User: The target is mitomycin resistance protein, from bacteria: MNPTKVCRTRLYTLTDLPNIGEAMAEDLRLLGYETPQDITGSDPVIMYEMLCAVTGVRQDLCVIDVFWSVTDFLAGQPAQPWWNYTGQRKAYLNEMAKLR

The starting nanobody is: EVQLVESGGGLVQPGGSLTLSCAASGFDFTLSIMAWYRQAPGKKRELVAGVSITGRTTYMDSVKGRFTISRDNAKNSVYLQMNSLRAEDTAVYYCAAAEIVNPDEIKFYWGQGTLVTVSS

Co-folded model of the target and the binder:
């Protein structure tokens, strides 16, 4: 759903989540998520790894940004476009690489 | 050479416990997300549990409260403590790693698997 249209009190299906269309909702069902509440507390990078493994296809890294927008929203943050998370994702991965 | 070597699988009765271990080498373990996957006969491989670089964990719903993933960075090892085992937990269990090479590149590695059989 377009993040500007998301209603926190009307989260019944996966497509009610920010940035989640039907194709992404089917990917979430492959991961074992049936309702929005099932995603609460999940790690967006681990969700990305799961999706790549289950599908056998290396997904675009922007899928992490979509998952991060969802997990942040369920944790109480505002619904935002997924591209607002790209910088945050890159910074997170860069900081992890520095721990070498 | 990258290696993920699982151990600890076996035959166990329902309600029993097993601990799986995975020893890792040939990549940067401390910069890797570690996970346990499983594959039962005739089913797709599914994520059982994962642990992030910072120690955050995720579990599939059916194992929450029964399974615990942990990592030991000093030993380059990841563990899966499996309690209250059920027949539906019967599967080959795989250790997996997602090494973060740089912000735009993640490499995936798989172990060969260890069989867990839960049978009455």
């Amino acid at each position: 759903m377009n993040p500007t249209k998301v209603c926190r009190t009307r989260l019944y299906t996966l497509t009610d989540l920010p940035n989640i269309g039907e194709a992404m909702a089917e990917d979430l069902r492959l991961l074992g998520y049936e309702t929005p509440q099932d995603i609460t507390g999940s790690d967006p990078v681990i969700m990305y790894e799961m999706l790549c493994a289950v599908t056998g296809v290396r997904q675009d890294l922007c899928v992490i940004d979509v998952f991060w927008s969802v997990t942040d929203f369920l944790a109480g943050q505002p619904a935002q476009p997924w591209w607002n998370y790209t910088g945050q994702r890159k910074a997170y991965l860069n900081e992890m690489a520095k721990l070498r | 050479e990258v290696q993920l070597v699982e151990s600890g699988g076996g035959l166990v009765q329902p309600g029993g416990s097993l601990t799986l271990s995975c020893a890792a080498s040939g990549f940067d373990f401390t910069l890797s997300i570690m996970a346990w996957y499983r594959q039962a006969p005739g089913k797709k491989r599914e994520l059982v549990a994962g642990v992030s670089i910072t120690g955050r964990t995720t579990y599939m719903d059916s194992v929450k409260g029964r399974f615990t993933i942990s990592r030991d960075n000093a030993k380059n090892s990841v563990y899966l403590q499996m309690n209250s085992l059920r027949a539906e937990d019967t599967a080959v269990y795989y250790c997996a790693a997602a090494e973060i090479v740089n912000p735009d590149e993640i490499k995936f590695y798989w172990g060969q698997g260890t069989l867990v059989t839960v049978s009455s």

Where is the site?

Reply: It spans the target's helical stretches around V45 to V54 and Y92 to L99, along with L61, I64 and the loop residues Y33, S42, D43, R58 and R100. The structures and binding changes described here come from computation, not experiment. Numbering runs sequentially along each chain, rather than by an antibody scheme.

User: What do D28T in CDR1 and V101I in CDR3 do?

Reply: Computed binding is about the same. Neither the start nor this variant has a reliable placement on the target, so there are no contacts to compare. The start remains the working design.

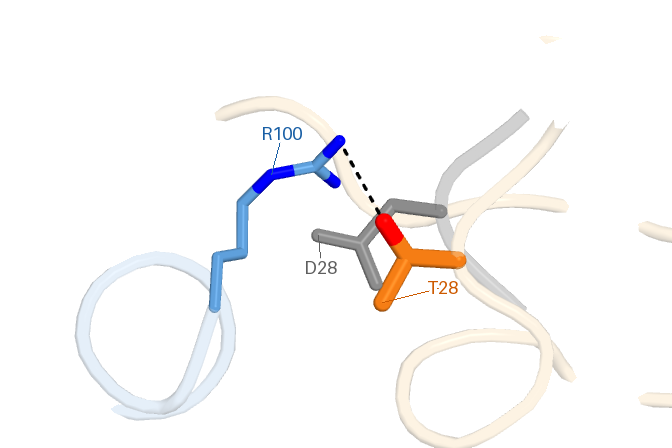
D28T near target R100, with the old side chain gray, the new one orange and target residues blue. Throughout, dashed lines are the polar contacts of just the one model drawn; some don't hold up in repeat predictions, and the text doesn't count them.

User: How about T30I, S52T and E105Y, one in each CDR?

Reply: The calculation disfavors them. The placement stays uncertain, so contacts offer no explanation.

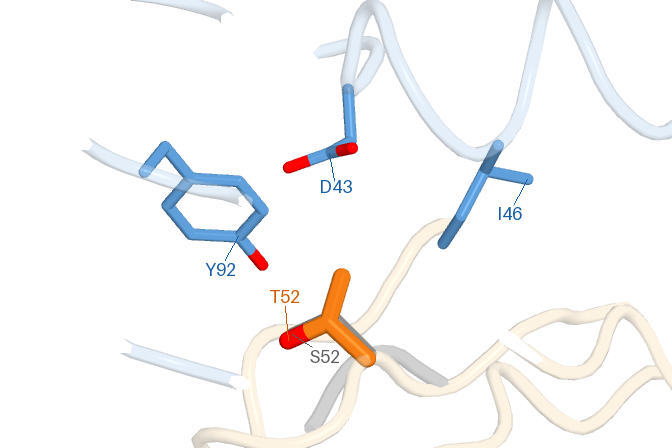
S52T with target D43, I46 and Y92.

User: And S52T with I106M in CDR3?

Reply: This pair is expected to hurt. It adds a methyl group and trades a branched side chain for a flexible one, but no dependable pose shows which matters.

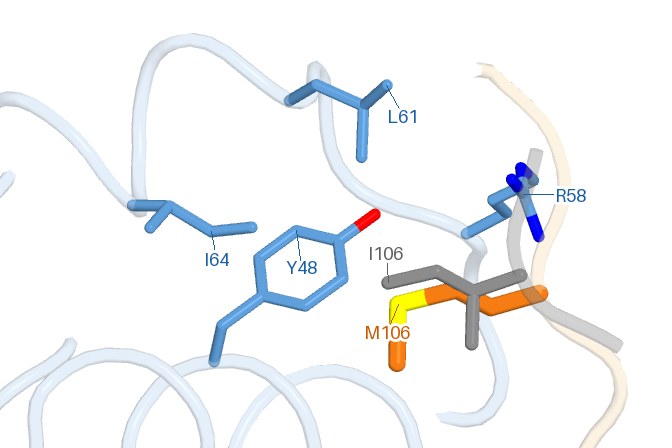
I106M with target Y48, R58, L61 and I64.

User: What about S52K alone?

Reply: It is predicted to bind more weakly. A long, positive side chain replaces a small polar one in CDR2, with its surroundings unresolved.

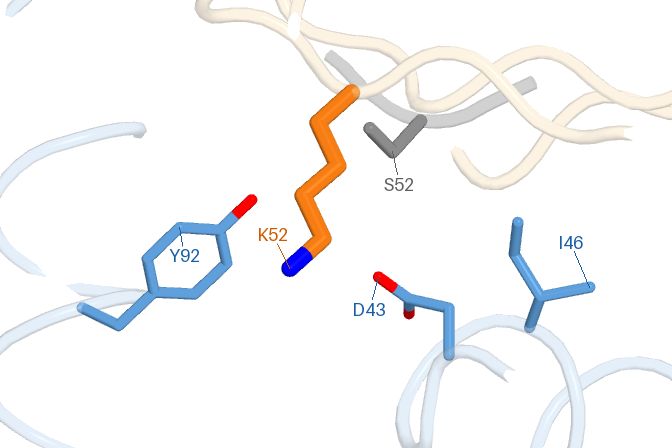
S52K with target D43, I46 and Y92.

User: What of I53R, R56I and T58P in CDR2, with F108L in CDR3?

Reply: Computed binding goes down. The variant moves a charge, constrains the backbone and removes an aromatic ring, and without a clear pose none can be singled out.

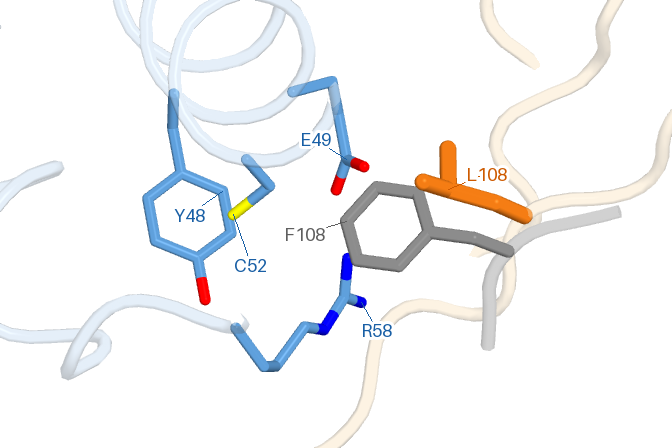
F108L with target Y48, E49, C52 and R58.

User: Suppose D28T and V101I come with E99G in CDR3?

Reply: That is predicted to diminish binding. Since the pair alone is neutral, E99G is the likely cause, perhaps through lost charge or a looser loop, though no reliable contacts confirm this.

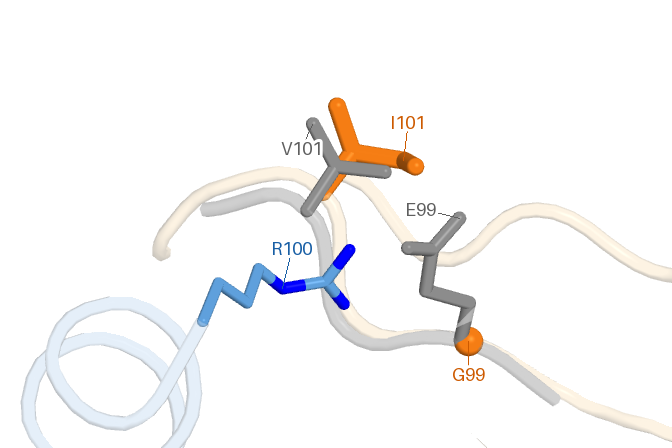
V101I and E99G with target R100.

User: What happens with T54D and T58Q in CDR2, plus I106M?

Reply: Computed binding goes up, and this becomes the working design. A credible pose now appears. Binder Q58 hydrogen-bonds to target Y33 and the D43 backbone, and rests against S42 and I46. Binder M106 lies against target Y48 and L61, its backbone hydrogen-bonding to R58, while binder D54 only grazes target Y92. The three substitutions share the credit.

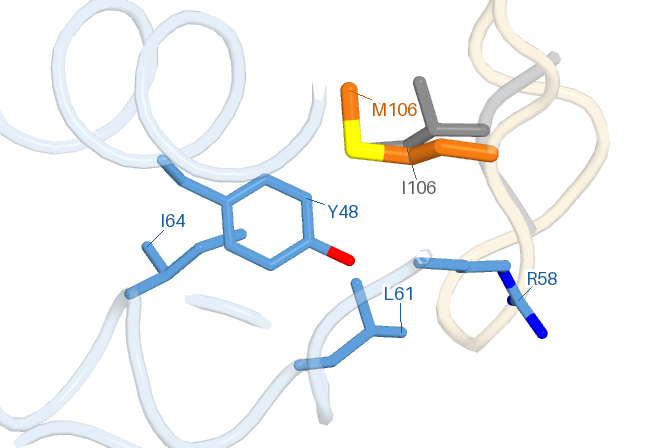
I106M with target Y48, R58, L61 and I64.

User: From there, what about G50M in CDR2 with M106E?

Reply: The calculation strongly disfavors them, and the pose becomes uncertain. Binder G50 sits just within reach of target I46, where methionine may not fit. Glutamate at 106 would put a charge against the target's largely nonpolar Y48 and L61. Either could be responsible.

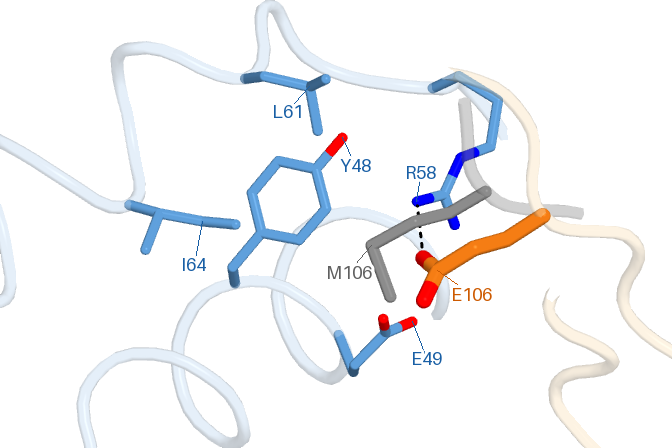
M106E with target Y48, E49, R58, L61 and I64.

User: And Q58I with M106I?

Reply: These are expected to hurt, and again no reliable pose remains. Isoleucine cannot make glutamine's hydrogen bonds to target Y33 and D43, and at 106 it may fit target Y48 less well than methionine.

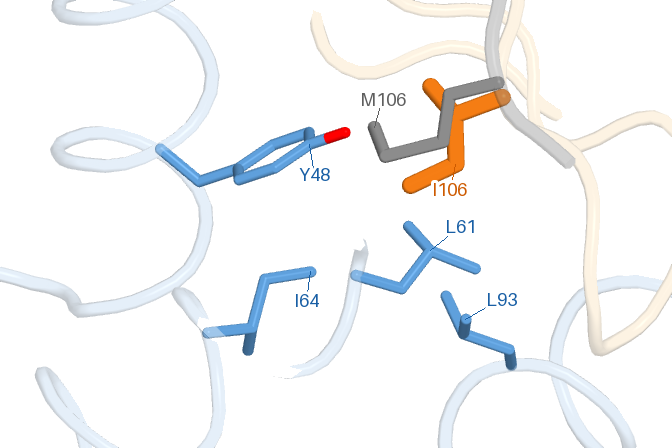
M106I with target Y48, L61, I64 and L93.

User: What do D28T, L31V, S52T and V101I do together?

Reply: This variant is predicted to bind far more tightly and becomes the working design. Binder T28 replaces a salt bridge to target R100 with a hydrogen bond and packing. Also in CDR1, the shorter V31 meets target L99 and R100, where leucine meets M96, A97 and R100. Binder T52 settles against target I46, which serine only brushes, while position 101 stays marginal.

Elsewhere, binder E99 gains a salt bridge to target R100, and binder D54 packs and hydrogen-bonds with target Y92, although binder M106 and F108 lose target L61 and Y48, respectively. The earlier neutrality of D28T and V101I hints at L31V or S52T, but the background differs.

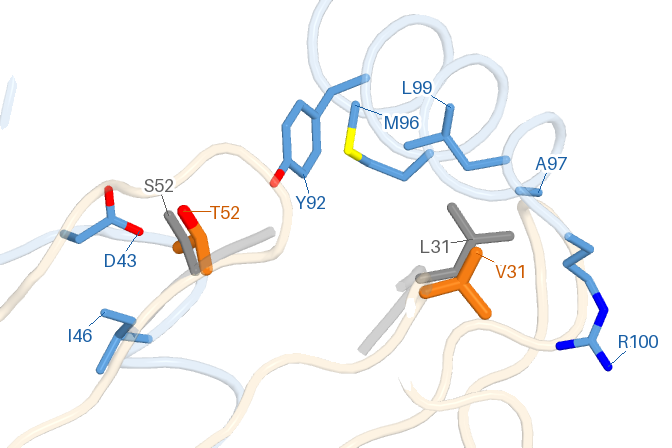
L31V and S52T with target D43, I46, Y92, M96, A97, L99 and R100.

User: How do T28Y, G50L and T52A fare?

Reply: Computed binding falls sharply. Binder Y28 still leans on target R100 but loses the hydrogen bond, and A52 hardly reaches target I46. Binder L50 presses on target I46 and E49, while binder I33 and Y37 lose packing along that helix. New CDR3 contacts with target R89 and K90 suggest that the nanobody shifts, possibly pushed by the leucine.

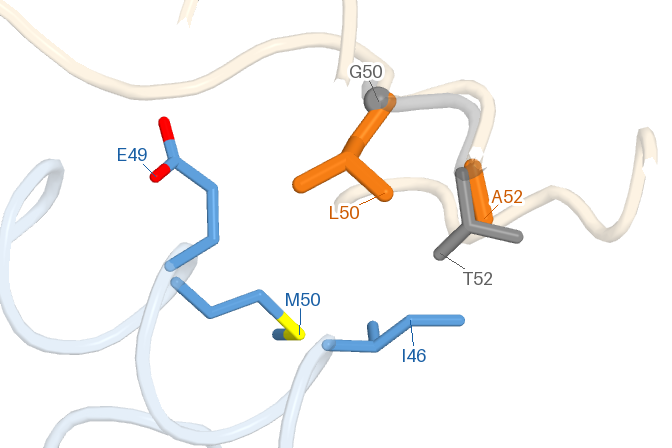
G50L and T52A with target I46, E49 and M50, the old binder overlaid on the new pose.

User: What about G50L by itself?

Reply: It is predicted to diminish binding greatly. Glycine's faint contact with target I46 gives way to no settled pose. Together with the other variants at 50, this suggests there is no room for a large side chain.

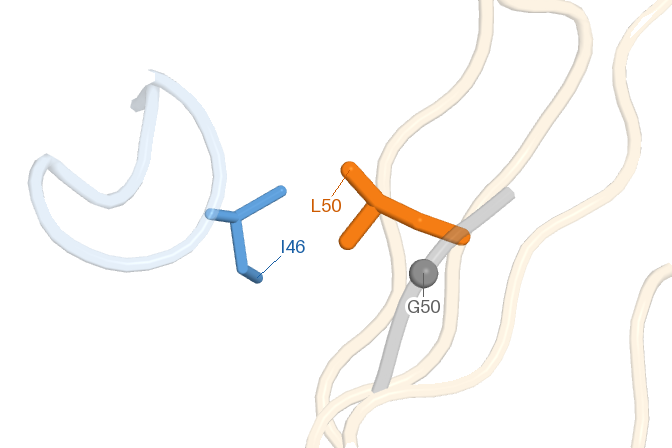
G50L with target I46.

User: And I33N in CDR1, with I100T and N102R in CDR3?

Reply: Predicted binding is essentially unchanged, so the working design stays. Binder position 33 trades packing on target V45 for packing and a hydrogen bond with E49. Binder T100 loses target L93 but keeps M96, A97 and its backbone bond to R100, and position 102 remains peripheral. Gains elsewhere, including binder R56 bonding to target Y92, may offset losses at binder T28 and Y37.

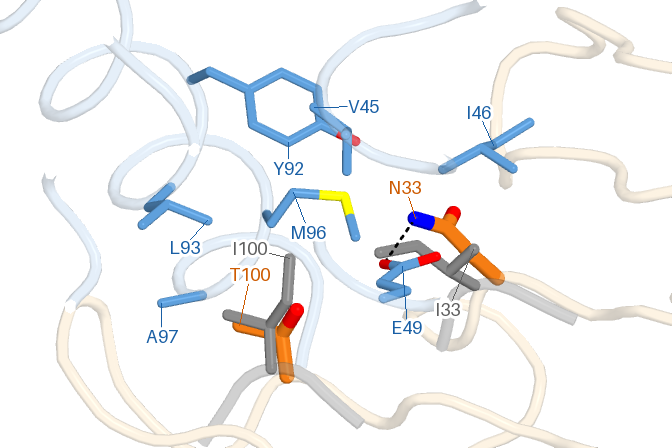
I100T and I33N with target V45, I46, E49, Y92, L93, M96 and A97.

User: What does K107D in CDR3 do?

Reply: It is predicted to boost binding and joins the working design. Lysine scarcely contacts target R58 and shares its positive charge, whereas aspartate forms a salt bridge with it, the likely source of the gain. Binder D54 also picks up packing with target M96.

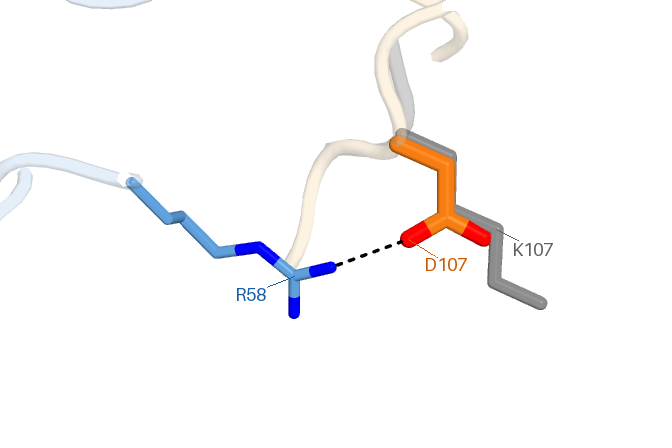
K107D with target R58.

User: How about I53T, E99K, P103N and D107E?

Reply: This variant is predicted to bind much more weakly. Binder K99 loses the salt bridge to target R100, and E107 loses the one to target R58 despite keeping its charge. Binder N103 contacts target K90 and N94, where proline covers L93, N94 and A97. Binder T53 keeps target M96 and bonds to Y92, but binder T28, Y37 and D54 lose hydrogen bonds. New salt bridges from binder D104 to target R89 and K90 apparently cannot compensate.

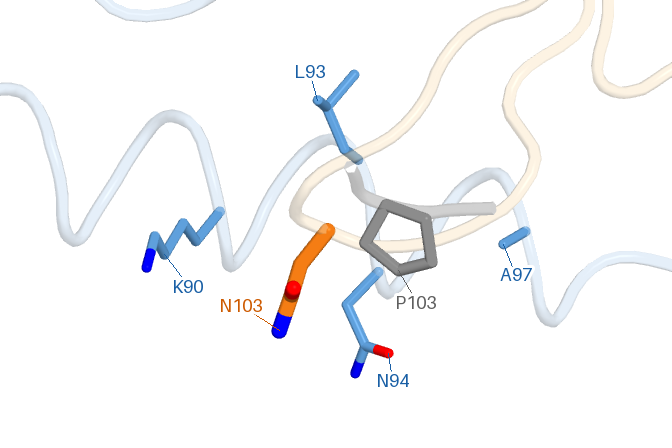
P103N with target K90, L93, N94 and A97.

User: What about T30I and E105Y on this background?

Reply: The calculation favors them, and both are carried forward. Binder position 30 only skims target L99 either way. Binder Y105 exchanges a salt bridge with target R58 for a hydrogen bond and packing, which may suit an arginine already paired with binder D107. Neither substitution is isolated, and both belong to an earlier disfavored variant, so context seems to matter.

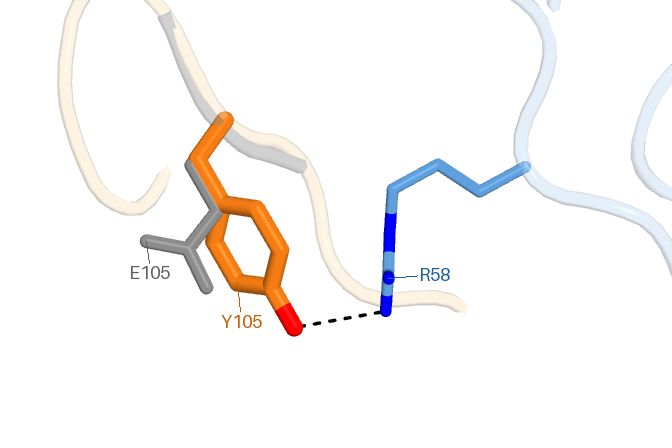
E105Y with target R58.

User: And A35V in CDR1 with Y105I?

Reply: Computed binding goes down. Binder I105 gives up tyrosine's hydrogen bond and packing, barely reaching target R58 and L61. Binder V35 presses on target E49 and M50, where alanine just grazes E49, and may displace binder Y37, which loses its hold on E49. New contacts, including binder R45 with target V54, do not appear to make up for this.

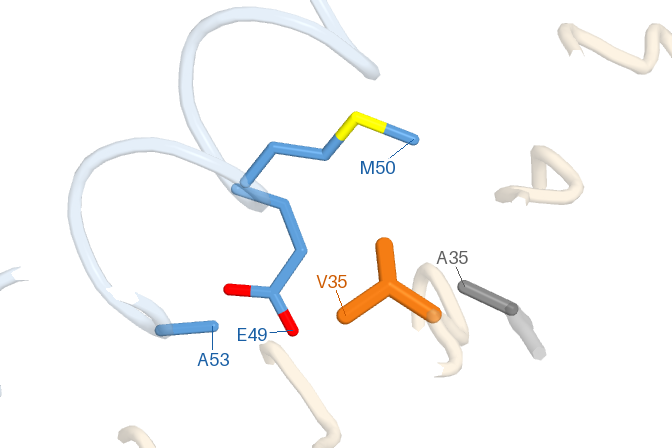
A35V with target E49, M50 and A53.

User: Which design comes out best overall?

Reply: The one carrying D28T, T30I, L31V, S52T, T54D, T58Q, V101I, E105Y, I106M and K107D. It has a well-defined modelled interface and is predicted to bind far more tightly than the start: EVQLVESGGGLVQPGGSLTLSCAASGFTFIVSIMAWYRQAPGKKRELVAGVTIDGRTQYMDSVKGRFTISRDNAKNSVYLQMNSLRAEDTAVYYCAAAEIINPDYMDFYWGQGTLVTVSS

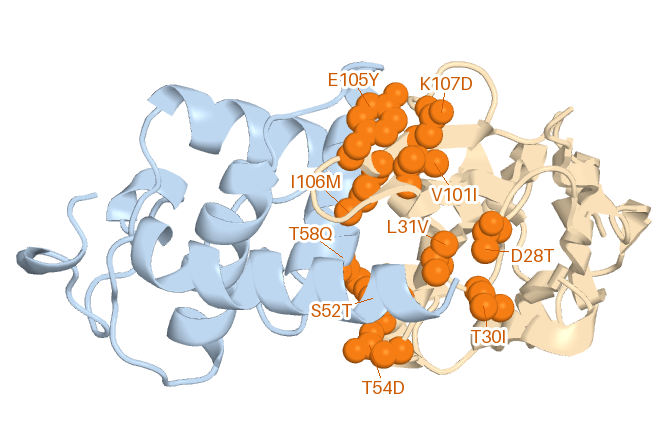
The final complex, with the target pale blue, the binder pale orange and side chains that differ from the start as orange spheres.

User: What does this target want from a binder?

Reply: The predictions favor surrounding the target's R58 and R100 with both charge and packing. Target R58 takes a short acid at binder 107, tyrosine at 105 and a backbone hydrogen bond from 106. Target R100 takes glutamate at binder 99, compact side chains at 28 and 31, and a backbone bond from 100.

Along the helices, they favor nonpolar cover: binder I53 on target M96, P103 on target L93 and A97, and M106 on target Y48 and L93. The framework contributes too, with Y37 hydrogen-bonding to target E49, and binder L47 and W110 covering target M50 and A53. In CDR2, they favor threonine at 52 against target I46 and polar partners nearby: D54 for target Y92, R56 for target D43, and Q58 for target Y33 and S42.

The clearest thing to avoid is bulk at binder G50. Less certainly, because the substitutions come in groups, the predictions also disfavor removing the acid at 99, lengthening the one at 107, putting a charge at 106, or placing isoleucine at 58 or 105.